Nanobody variants against a cyanobacterial restriction endonuclease

The target is a restriction endonuclease from Cyanophyceae: MITNHNQLLENQEIIRPIDGVDFPLVGSAIAKALAKYLGSIYEDQTWFTNCLAQVGAKALKIEYAFDYSITNSNSLEEEALKCMLLGALENYARSRNIHEIIQPFLQGEKSLQLEAEYFKKWLPSIQDTSQIIGIVPRTWQTVANQVSGNITCNASYPLSEYLGGADCQIIAGNTLIDVRTTAKKRPFSLENFYQQISYVLLDSNDTYSINQLVWFYSRQQSVFFYPTNKIFRDLQATREEFKKMILDNYHINRLAEQNKCLYLPQ

Our starting nanobody, numbered sequentially along its chain, is: EVQLLESGGGEVQPGGSLRLSCAASGFTFSSRAMHWYRQAPGKQREWVSTIFPDGRAYYAESVKGRFTISRDNAKNTLYLQMSSLRAEDTAVYYCARFKGKDSPGLVWGQGTLVTVKP

Predicted starting complex, target first:
Amino acid sequence: MITNHNQLLENQEIIRPIDGVDFPLVGSAIAKALAKYLGSIYEDQTWFTNCLAQVGAKALKIEYAFDYSITNSNSLEEEALKCMLLGALENYARSRNIHEIIQPFLQGEKSLQLEAEYFKKWLPSIQDTSQIIGIVPRTWQTVANQVSGNITCNASYPLSEYLGGADCQIIAGNTLIDVRTTAKKRPFSLENFYQQISYVLLDSNDTYSINQLVWFYSRQQSVFFYPTNKIFRDLQATREEFKKMILDNYHINRLAEQNKCLYLPQ
Amino acid sequence: EVQLLESGGGEVQPGGSLRLSCAASGFTFSSRAMHWYRQAPGKQREWVSTIFPDGRAYYAESVKGRFTISRDNAKNTLYLQMSSLRAEDTAVYYCARFKGKDSPGLVWGQGTLVTVKP
């Protein structure tokens, strides 16, 4: 069955976290690393347009940090740092929390001359992110020929405001992609599954024409791929029922462990 | 029209070397990531290596350290230098690129056969 990820993954060797890692920052960084990689192989030079990292950088008036971070890198460590910066900028756009990694840039730093001392401060997270970035190309190749460009990061929907904000991580062509970066031996949950379902349903006008879902388990080096016609009997009818439920239950989604939508940040 | 033409396959002893070439036409080669895939008898086609326009290269774990992908953008040619060849490297090798933004899938060449004799 489509939800049997844990059974298929339980014997996979995982990429173990480095001690001292900022787990949320690494998770955000890997989502950015995948989007950036997809832009490269599907020739979408604008994969970052209107992403939340760009929004965050503009709001903080540190656009040069964003501009630096979307370019190619000379090493996996440099790429890891760039993706971590993108993750921190995105987090600010979502939550208005300023991650410590971007504080120096807010205090008047005009140059991204990343000194060895700055690099050393974040070294555990950089090392952890680097080892995961290194496996992205070979992990993605298992589904690469079934996906196309037109990358959208942080897509939002008309119904997002009724949920207090909602966006997905990555849409590539007609594919909705969920990036999971966790050390759990059993990383799949029904909550995560229904969260991805909700993004398809939030697209009430079918703007992105999503016809397939991907789960990318970074530390487990595995990808799962499902057409939406294996999930929904009548997608448009389900969307209309979902829209009614959202409007009736405007400020709270009780989605844990049932067929209901999850909280989605703005 | 996109065309990809592989060459350089042949028979080789274990531990030997071969260099595969792929002549590309019908698109802007220098702006595209290029790929090698292979298909062993009775198996599915599998990814071998990718090279980006800027020269960044990635490899399947089974060939890392033994194969080197390269490109000559002036000649619109993709290369795969294979060394320390093993029997399990016996396959038809394909040059490929992704179709890109508008549709999924790859454009393939006709393939070139590499046989590693026991």
């Amino acid at each position: 069955m489509i939800t049997n990820h844990n059974q298929l993954l339980e014997n996979q060797e995982i990429i173990r976290p480095i001690d001292g890692v900022d787990f949320p920052l690494v998770g955000s960084a890997i989502a950015k690393a995948l989007a950036k990689y997809l832009g490269s192989i599907y020739e979408d030079q604008t994969w970052f347009t209107n992403c939340l990292a760009q929004v965050g950088a503009k709001a903080l008036k540190i656009e040069y940090a964003f501009d630096y971070s979307i370019t190619n890198s000379n090493s996996l460590e440099e790429e890891a740092l760039k993706c971590m910066l993108l993750g921190a900028l995105e987090n600010y756009a979502r939550s208005r929390n300023i991650h410590e990694i971007i504080q120096p840039f807010l205090q008047g730093e005009k140059s991204l001359q990343l000194e060895a001392e700055y690099f050393k401060k974040w070294l555990p997270s950089i090392q952890d992110t680097s080892q995961i970035i290194g496996i992205v190309p070979r992990t993605w190749q298992t589904v690469a020929n079934q996906v196309s460009g037109n990358i959208t990061c942080n897509a939002s929907y008309p119904l997002s405001e009724y949920l207090g904000g909602a966006d997905c991580q990555i849409i590539a062509g007609n594919t909705l992609i969920d990036v999971r970066t966790t050390a759990k031996k059993r990383p799949f949950s029904l909550e995560n599954f229904y969260q991805q379902i909700s993004y398809v349903l939030l697209d009430s006008n079918d703007t992105y024409s999503i016809n397939q879902l991907v789960w990318f388990y970074s530390r487990q080096q595995s990808v799962f791929f499902y057409p939406t016609n294996k999930i929904f009997r009548d997608l448009q009818a389900t969307r209309e029922e979902f829209k009614k439920m959202i409007l009736d239950n405007y400020h709270i989604n009780r989605l844990a462990e049932q067929n209901k939508c999850l909280y989605l940040p703005q | 029209e996109v065309q990809l033409l592989e060459s350089g396959g042949g028979e080789v002893q274990p531990g030997g070397s071969l260099r595969l070439s792929c002549a590309a036409s019908g698109f802007t080669f220098s702006s595209r990531a290029m790929h090698w895939y292979r298909q062993a008898p009775g198996k599915q086609r599998e990814w071998v290596s990718t090279i980006f326009p800027d020269g960044r290269a990635y490899y399947a774990e089974s060939v890392k350290g033994r194969f080197t992908i390269s490109r000559d953008n002036a000649k619109n040619t993709l290369y795969l230098q294979m060394s320390s060849l093993r029997a399990e490297d016996t396959a038809v090798y394909y040059c490929a690129r992704f179709k890109g933004k508008d549709s999924p899938g790859l454009v393939w060449g006709q393939g070139t056969l590499v046989t590693v004799k026991p």

Every structure and outcome here reflects a computed view of the interface, and none comes from a laboratory measurement.

1. Variant R56F behaves, in the prediction, as a greatly improved binder. The arginine, in CDR2, only grazes target S40, N72 and S73, whereas phenylalanine settles against target S75, L76 and E79. A hydrophobic ring probably suits the surface around that leucine better than a flexible, charged chain. Among other shifts, binder Y58 gains target I133 and G134, while binder Y37 loses its hydrogen bond to target Q141. This variant becomes the parent sequence, the one we mutate and compare against.

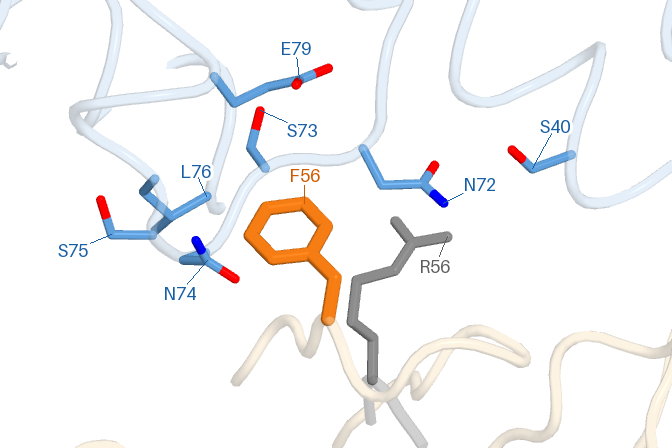
R56F is shown near target S75, L76 and E79, with the old side chain in gray, the new one in orange and target residues in blue. In every panel, a dashed line is a polar contact in that particular model; the text goes by what most predictions agree on, which may be fewer bonds.

2. With D102G applied, binding to the target is predicted to be reduced. Aspartate and glycine alike only brush target S148 from this CDR3 position, so the contacts do not explain the loss. Perhaps glycine makes the loop too flexible. We keep D102.

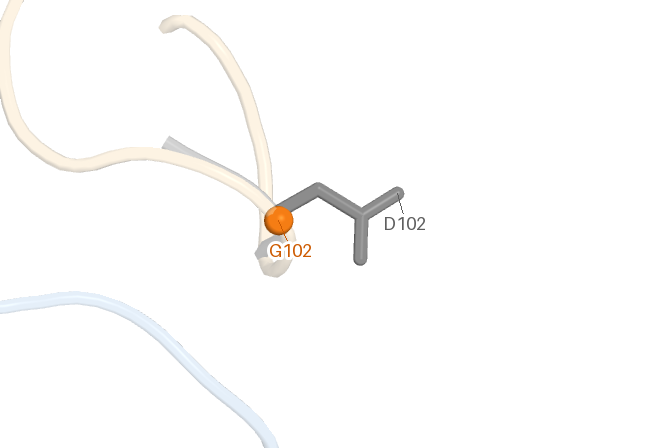
D102G is shown with no target residue close enough to draw.

3. When A57I is introduced into the parent sequence, modelled binding improves. Neither residue makes lasting contact with the target, but its CDR2 neighbors gain: F52 now meets target I41, and Y58 reaches target Y37 and L76. The branched side chain may help position them. We carry A57I forward alongside R56F.

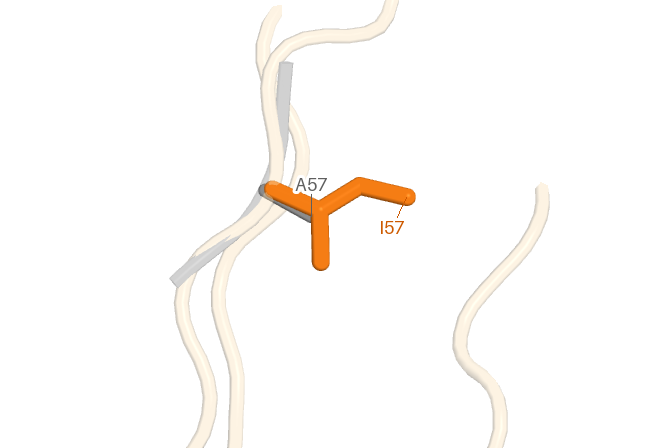
A57I is shown with no target residue within drawing range.

4. Variant Y58W behaves as a compromised binder in the model. Tyrosine rests against target Y37, L76, I133, G134 and P137, and tryptophan trades G134 for V136. Despite some new contacts elsewhere, binder F52 loses target I41, and both the packing of binder F98 and the backbone hydrogen bond of binder K101 with target Y42 disappear. The larger ring may be nudging the nanobody out of place. Tyrosine stays.

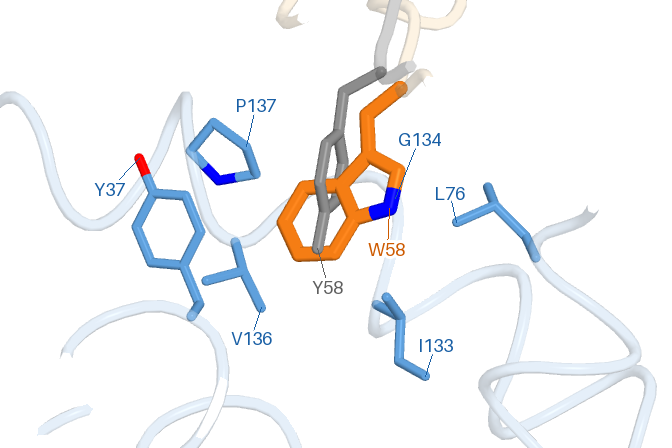
Y58W is shown among target Y37, L76, I133, G134, V136 and P137.

5. With F98Y applied, binding is expected to be maintained. This CDR3 ring lies against target I41, Y42 and A144 in either form. Tyrosine also reaches target W140, while binder F52 loses target I41, and the two changes may offset each other. The parent sequence keeps F98.

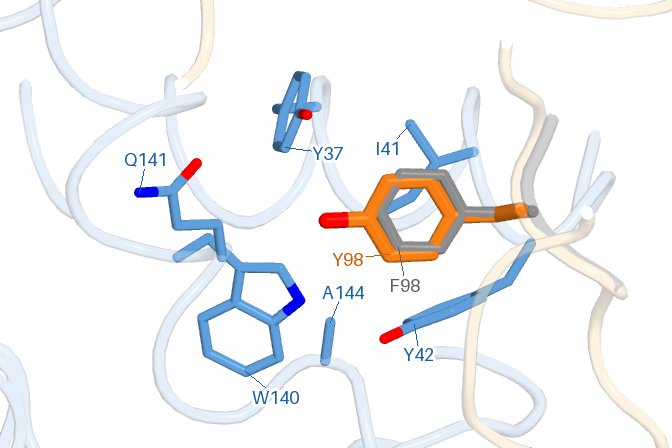
F98Y is shown with target I41, Y42, W140 and A144 among its neighbors.

6. When R32N is introduced, predicted binding holds steady. The CDR1 arginine forms a salt bridge with target E43. Asparagine offers a hydrogen bond in its place, and binder R97 takes over the salt bridge, which plausibly makes up for the missing charge. We retain R32.

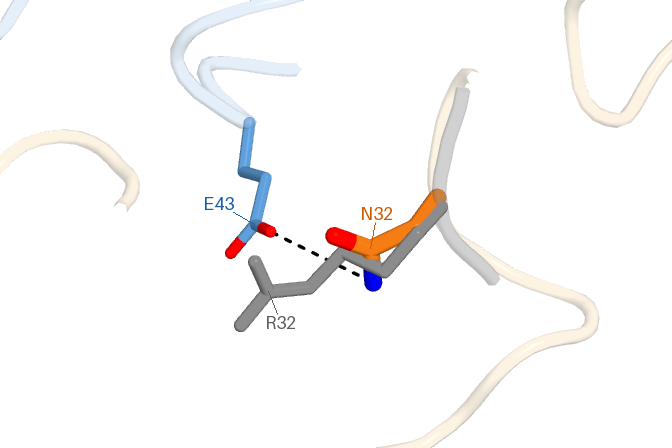
R32N is shown beside target E43.

7. Variant F56I is modelled as a weaker binder. Isoleucine still touches target S75, L76 and E79, but misses S73, which the ring reaches in the parent sequence. Binder Y58 also loses target Y37. Hydrophobicity alone seems insufficient here, and a broad, flat ring probably covers the patch better. F56 stays.

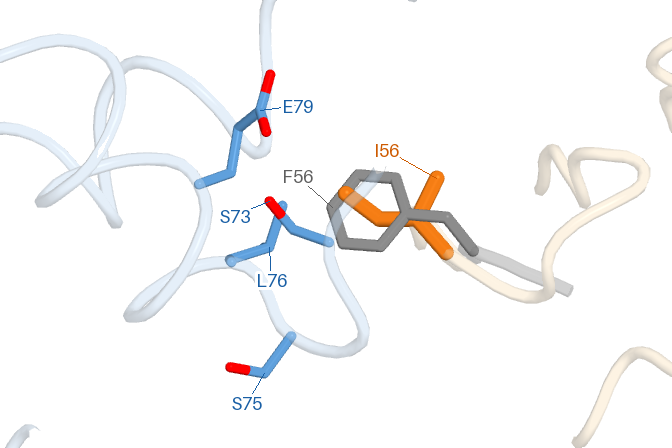
F56I is shown against target S73, S75, L76 and E79.

8. With P104Y applied, predicted binding is sharply reduced. The CDR3 proline nestles along the target loop from N145 to S148. With tyrosine, the model cannot place the nanobody reliably, so we have no new contacts to read. Proline likely supplies both a compact fit and a constrained backbone, and we keep it.

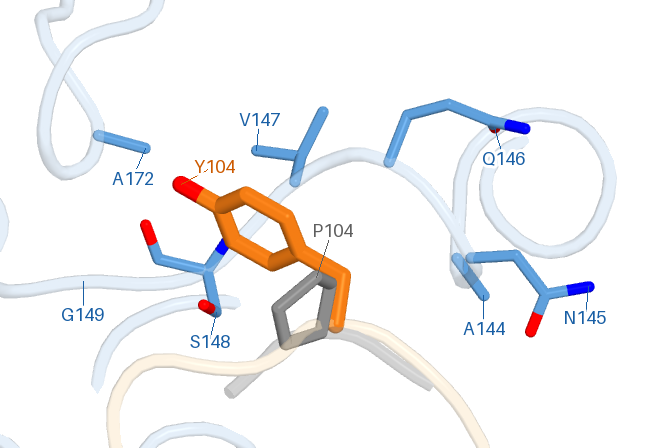
P104Y is laid onto the parent sequence's pose, near target A144 through G149.

9. When Y58F is introduced, computed binding stays about level. Phenylalanine preserves the packing with target Y37, L76, I133, G134 and P137, although binder D54 loses its hydrogen bond to target N72. This suggests that the ring matters more than the hydroxyl. The parent sequence is unchanged.

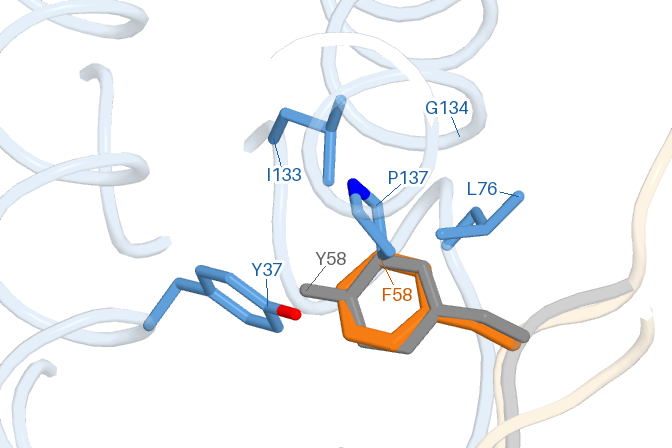
Y58F is shown among target Y37, L76, I133, G134 and P137.

10. Variant K101L behaves as a severely compromised binder in the prediction. This CDR3 lysine lies against target Y42 and G149, and its backbone hydrogen-bonds to both of them and to target S148. The leucine variant yields no trustworthy arrangement of the complex. Leucine has the same backbone groups, so the cause may be its branched shape or lack of charge. We keep K101.

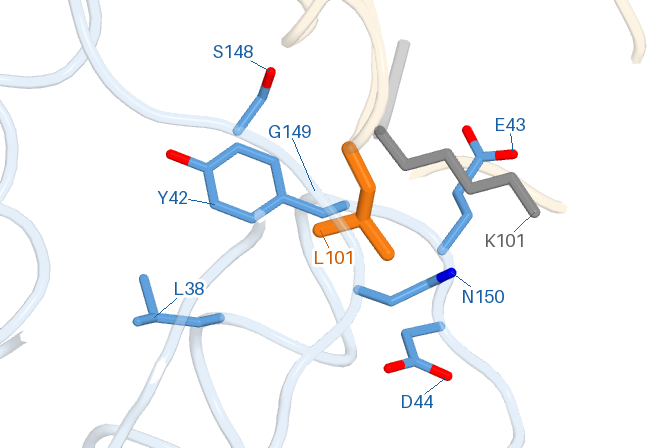
K101L is overlaid on the parent sequence's pose, near target Y42, E43, D44, S148 and G149.

11. With Y58S applied, binding is expected to be far weaker. Serine removes the ring that spans the target surface around Y37, I133 and P137, and the model no longer settles on a binding mode. Taken with tryptophan and phenylalanine, this suggests a site sized for one six-membered ring. Y58 remains.

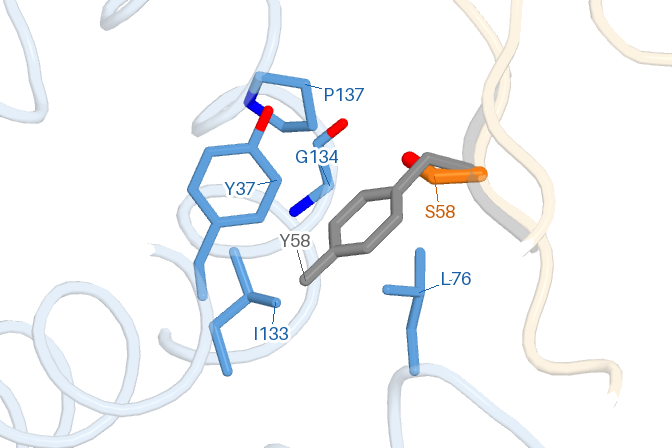
Y58S is placed on the parent sequence's pose, among target Y37, L76, I133, G134 and P137.

12. When H35I is introduced, modelled binding holds steady. The CDR1 histidine only skims target Y37 and I41, and isoleucine makes no persistent contact. There appears to be little to lose here, but nothing is gained, so we keep histidine.

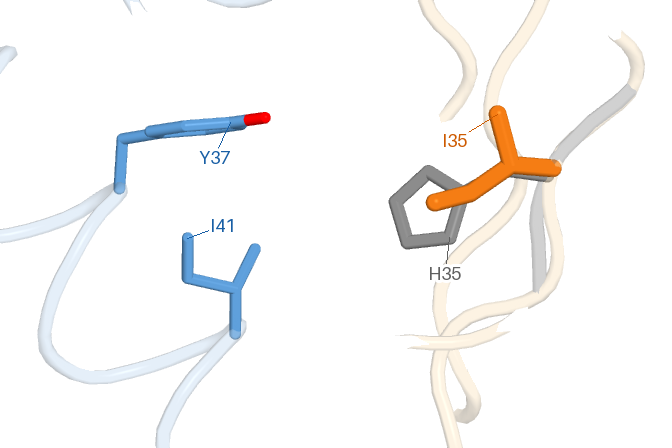
H35I is shown near target Y37 and I41.

13. Variant F52N is predicted to be an improved binder. The CDR2 phenylalanine leans on target Y37, S40 and I41, whereas asparagine hydrogen-bonds to S40. Binder A33 now meets target I41, although binder Y58 loses target L76 and binder D54 gives up a hydrogen bond to target N72. A small amide may suit the serine hydroxyl while letting CDR1 approach more closely. F52N joins the parent sequence.

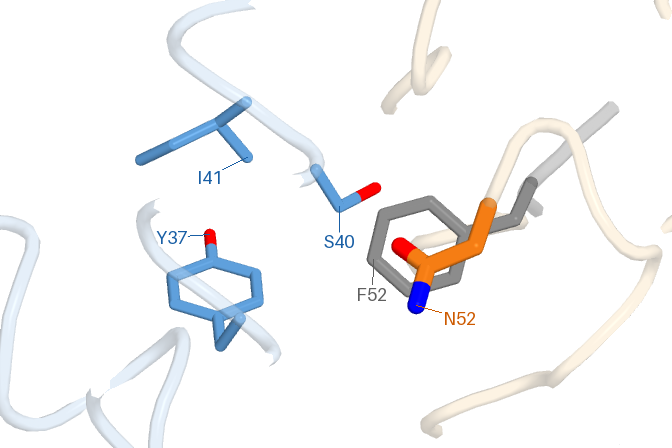
F52N is shown beside target Y37, S40 and I41.

14. With H35L applied, predicted binding is maintained. Histidine's faint contact with target Y37 and I41 becomes a faint contact with Y37 alone. As with isoleucine, the position seems to contribute little, and we do not adopt the mutation.

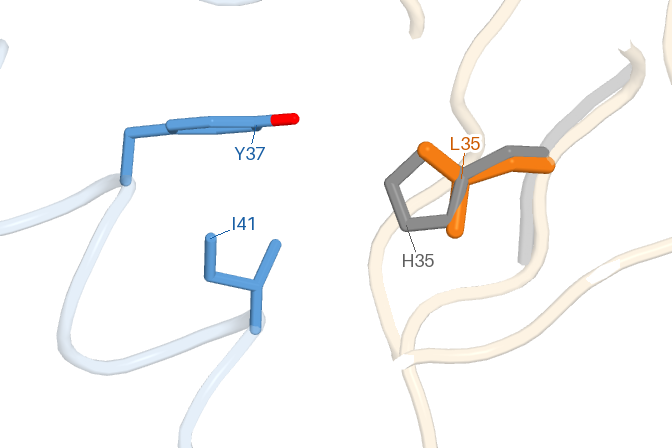
H35L is shown with target Y37 and I41.

15. When S103R is introduced, computed binding is essentially unchanged. Both serine and arginine merely graze target S148, so this CDR3 position probably leaves room for the longer side chain in solvent. We keep serine.

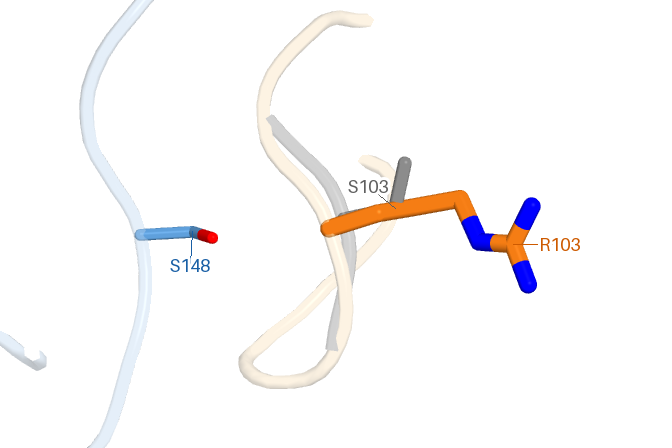
S103R is shown next to target S148.

The best design overall carries R56F+A57I+F52N. It is predicted to bind far better than the start, and its interface is modelled with confidence. Its sequence is: EVQLLESGGGEVQPGGSLRLSCAASGFTFSSRAMHWYRQAPGKQREWVSTINPDGFIYYAESVKGRFTISRDNAKNTLYLQMSSLRAEDTAVYYCARFKGKDSPGLVWGQGTLVTVKP

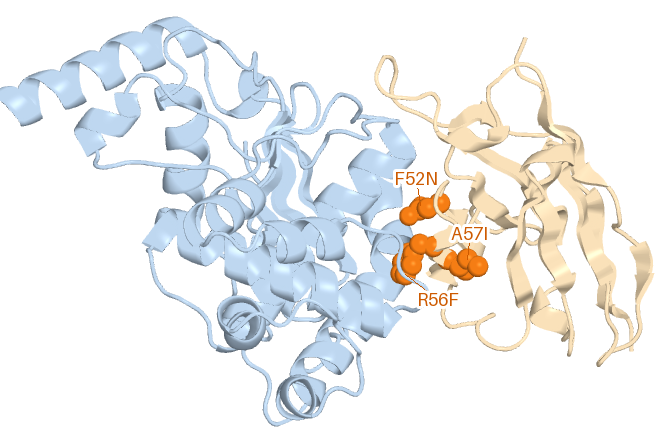
The whole final complex is shown with the target in pale blue, the binder in pale orange and the side chains that differ from the start as orange spheres.

So what does this target want from a binder? In CDR2, the predictions favor an aromatic ring at 56 against target S73, S75, L76 and E79, and tyrosine or phenylalanine at 58 against target Y37, I133, G134 and P137. They also favor a small hydrogen-bonding asparagine at 52, facing target S40, and isoleucine at 57, apparently as indirect support.

In CDR3, they favor phenylalanine or tyrosine at 98 against target I41, Y42 and A144, lysine at 101 by target Y42 and G149, and proline at 104 along target N145 to S148. Target E43 has an arginine partner whether or not binder position 32 supplies it, and binder positions 35 and 103 tolerate the mutations tried.

The predictions argue against tryptophan at binder position 58, arginine or isoleucine at 56, and glycine at 102. They warn strongly against shrinking 58 to serine, putting leucine at 101 or placing tyrosine at 104.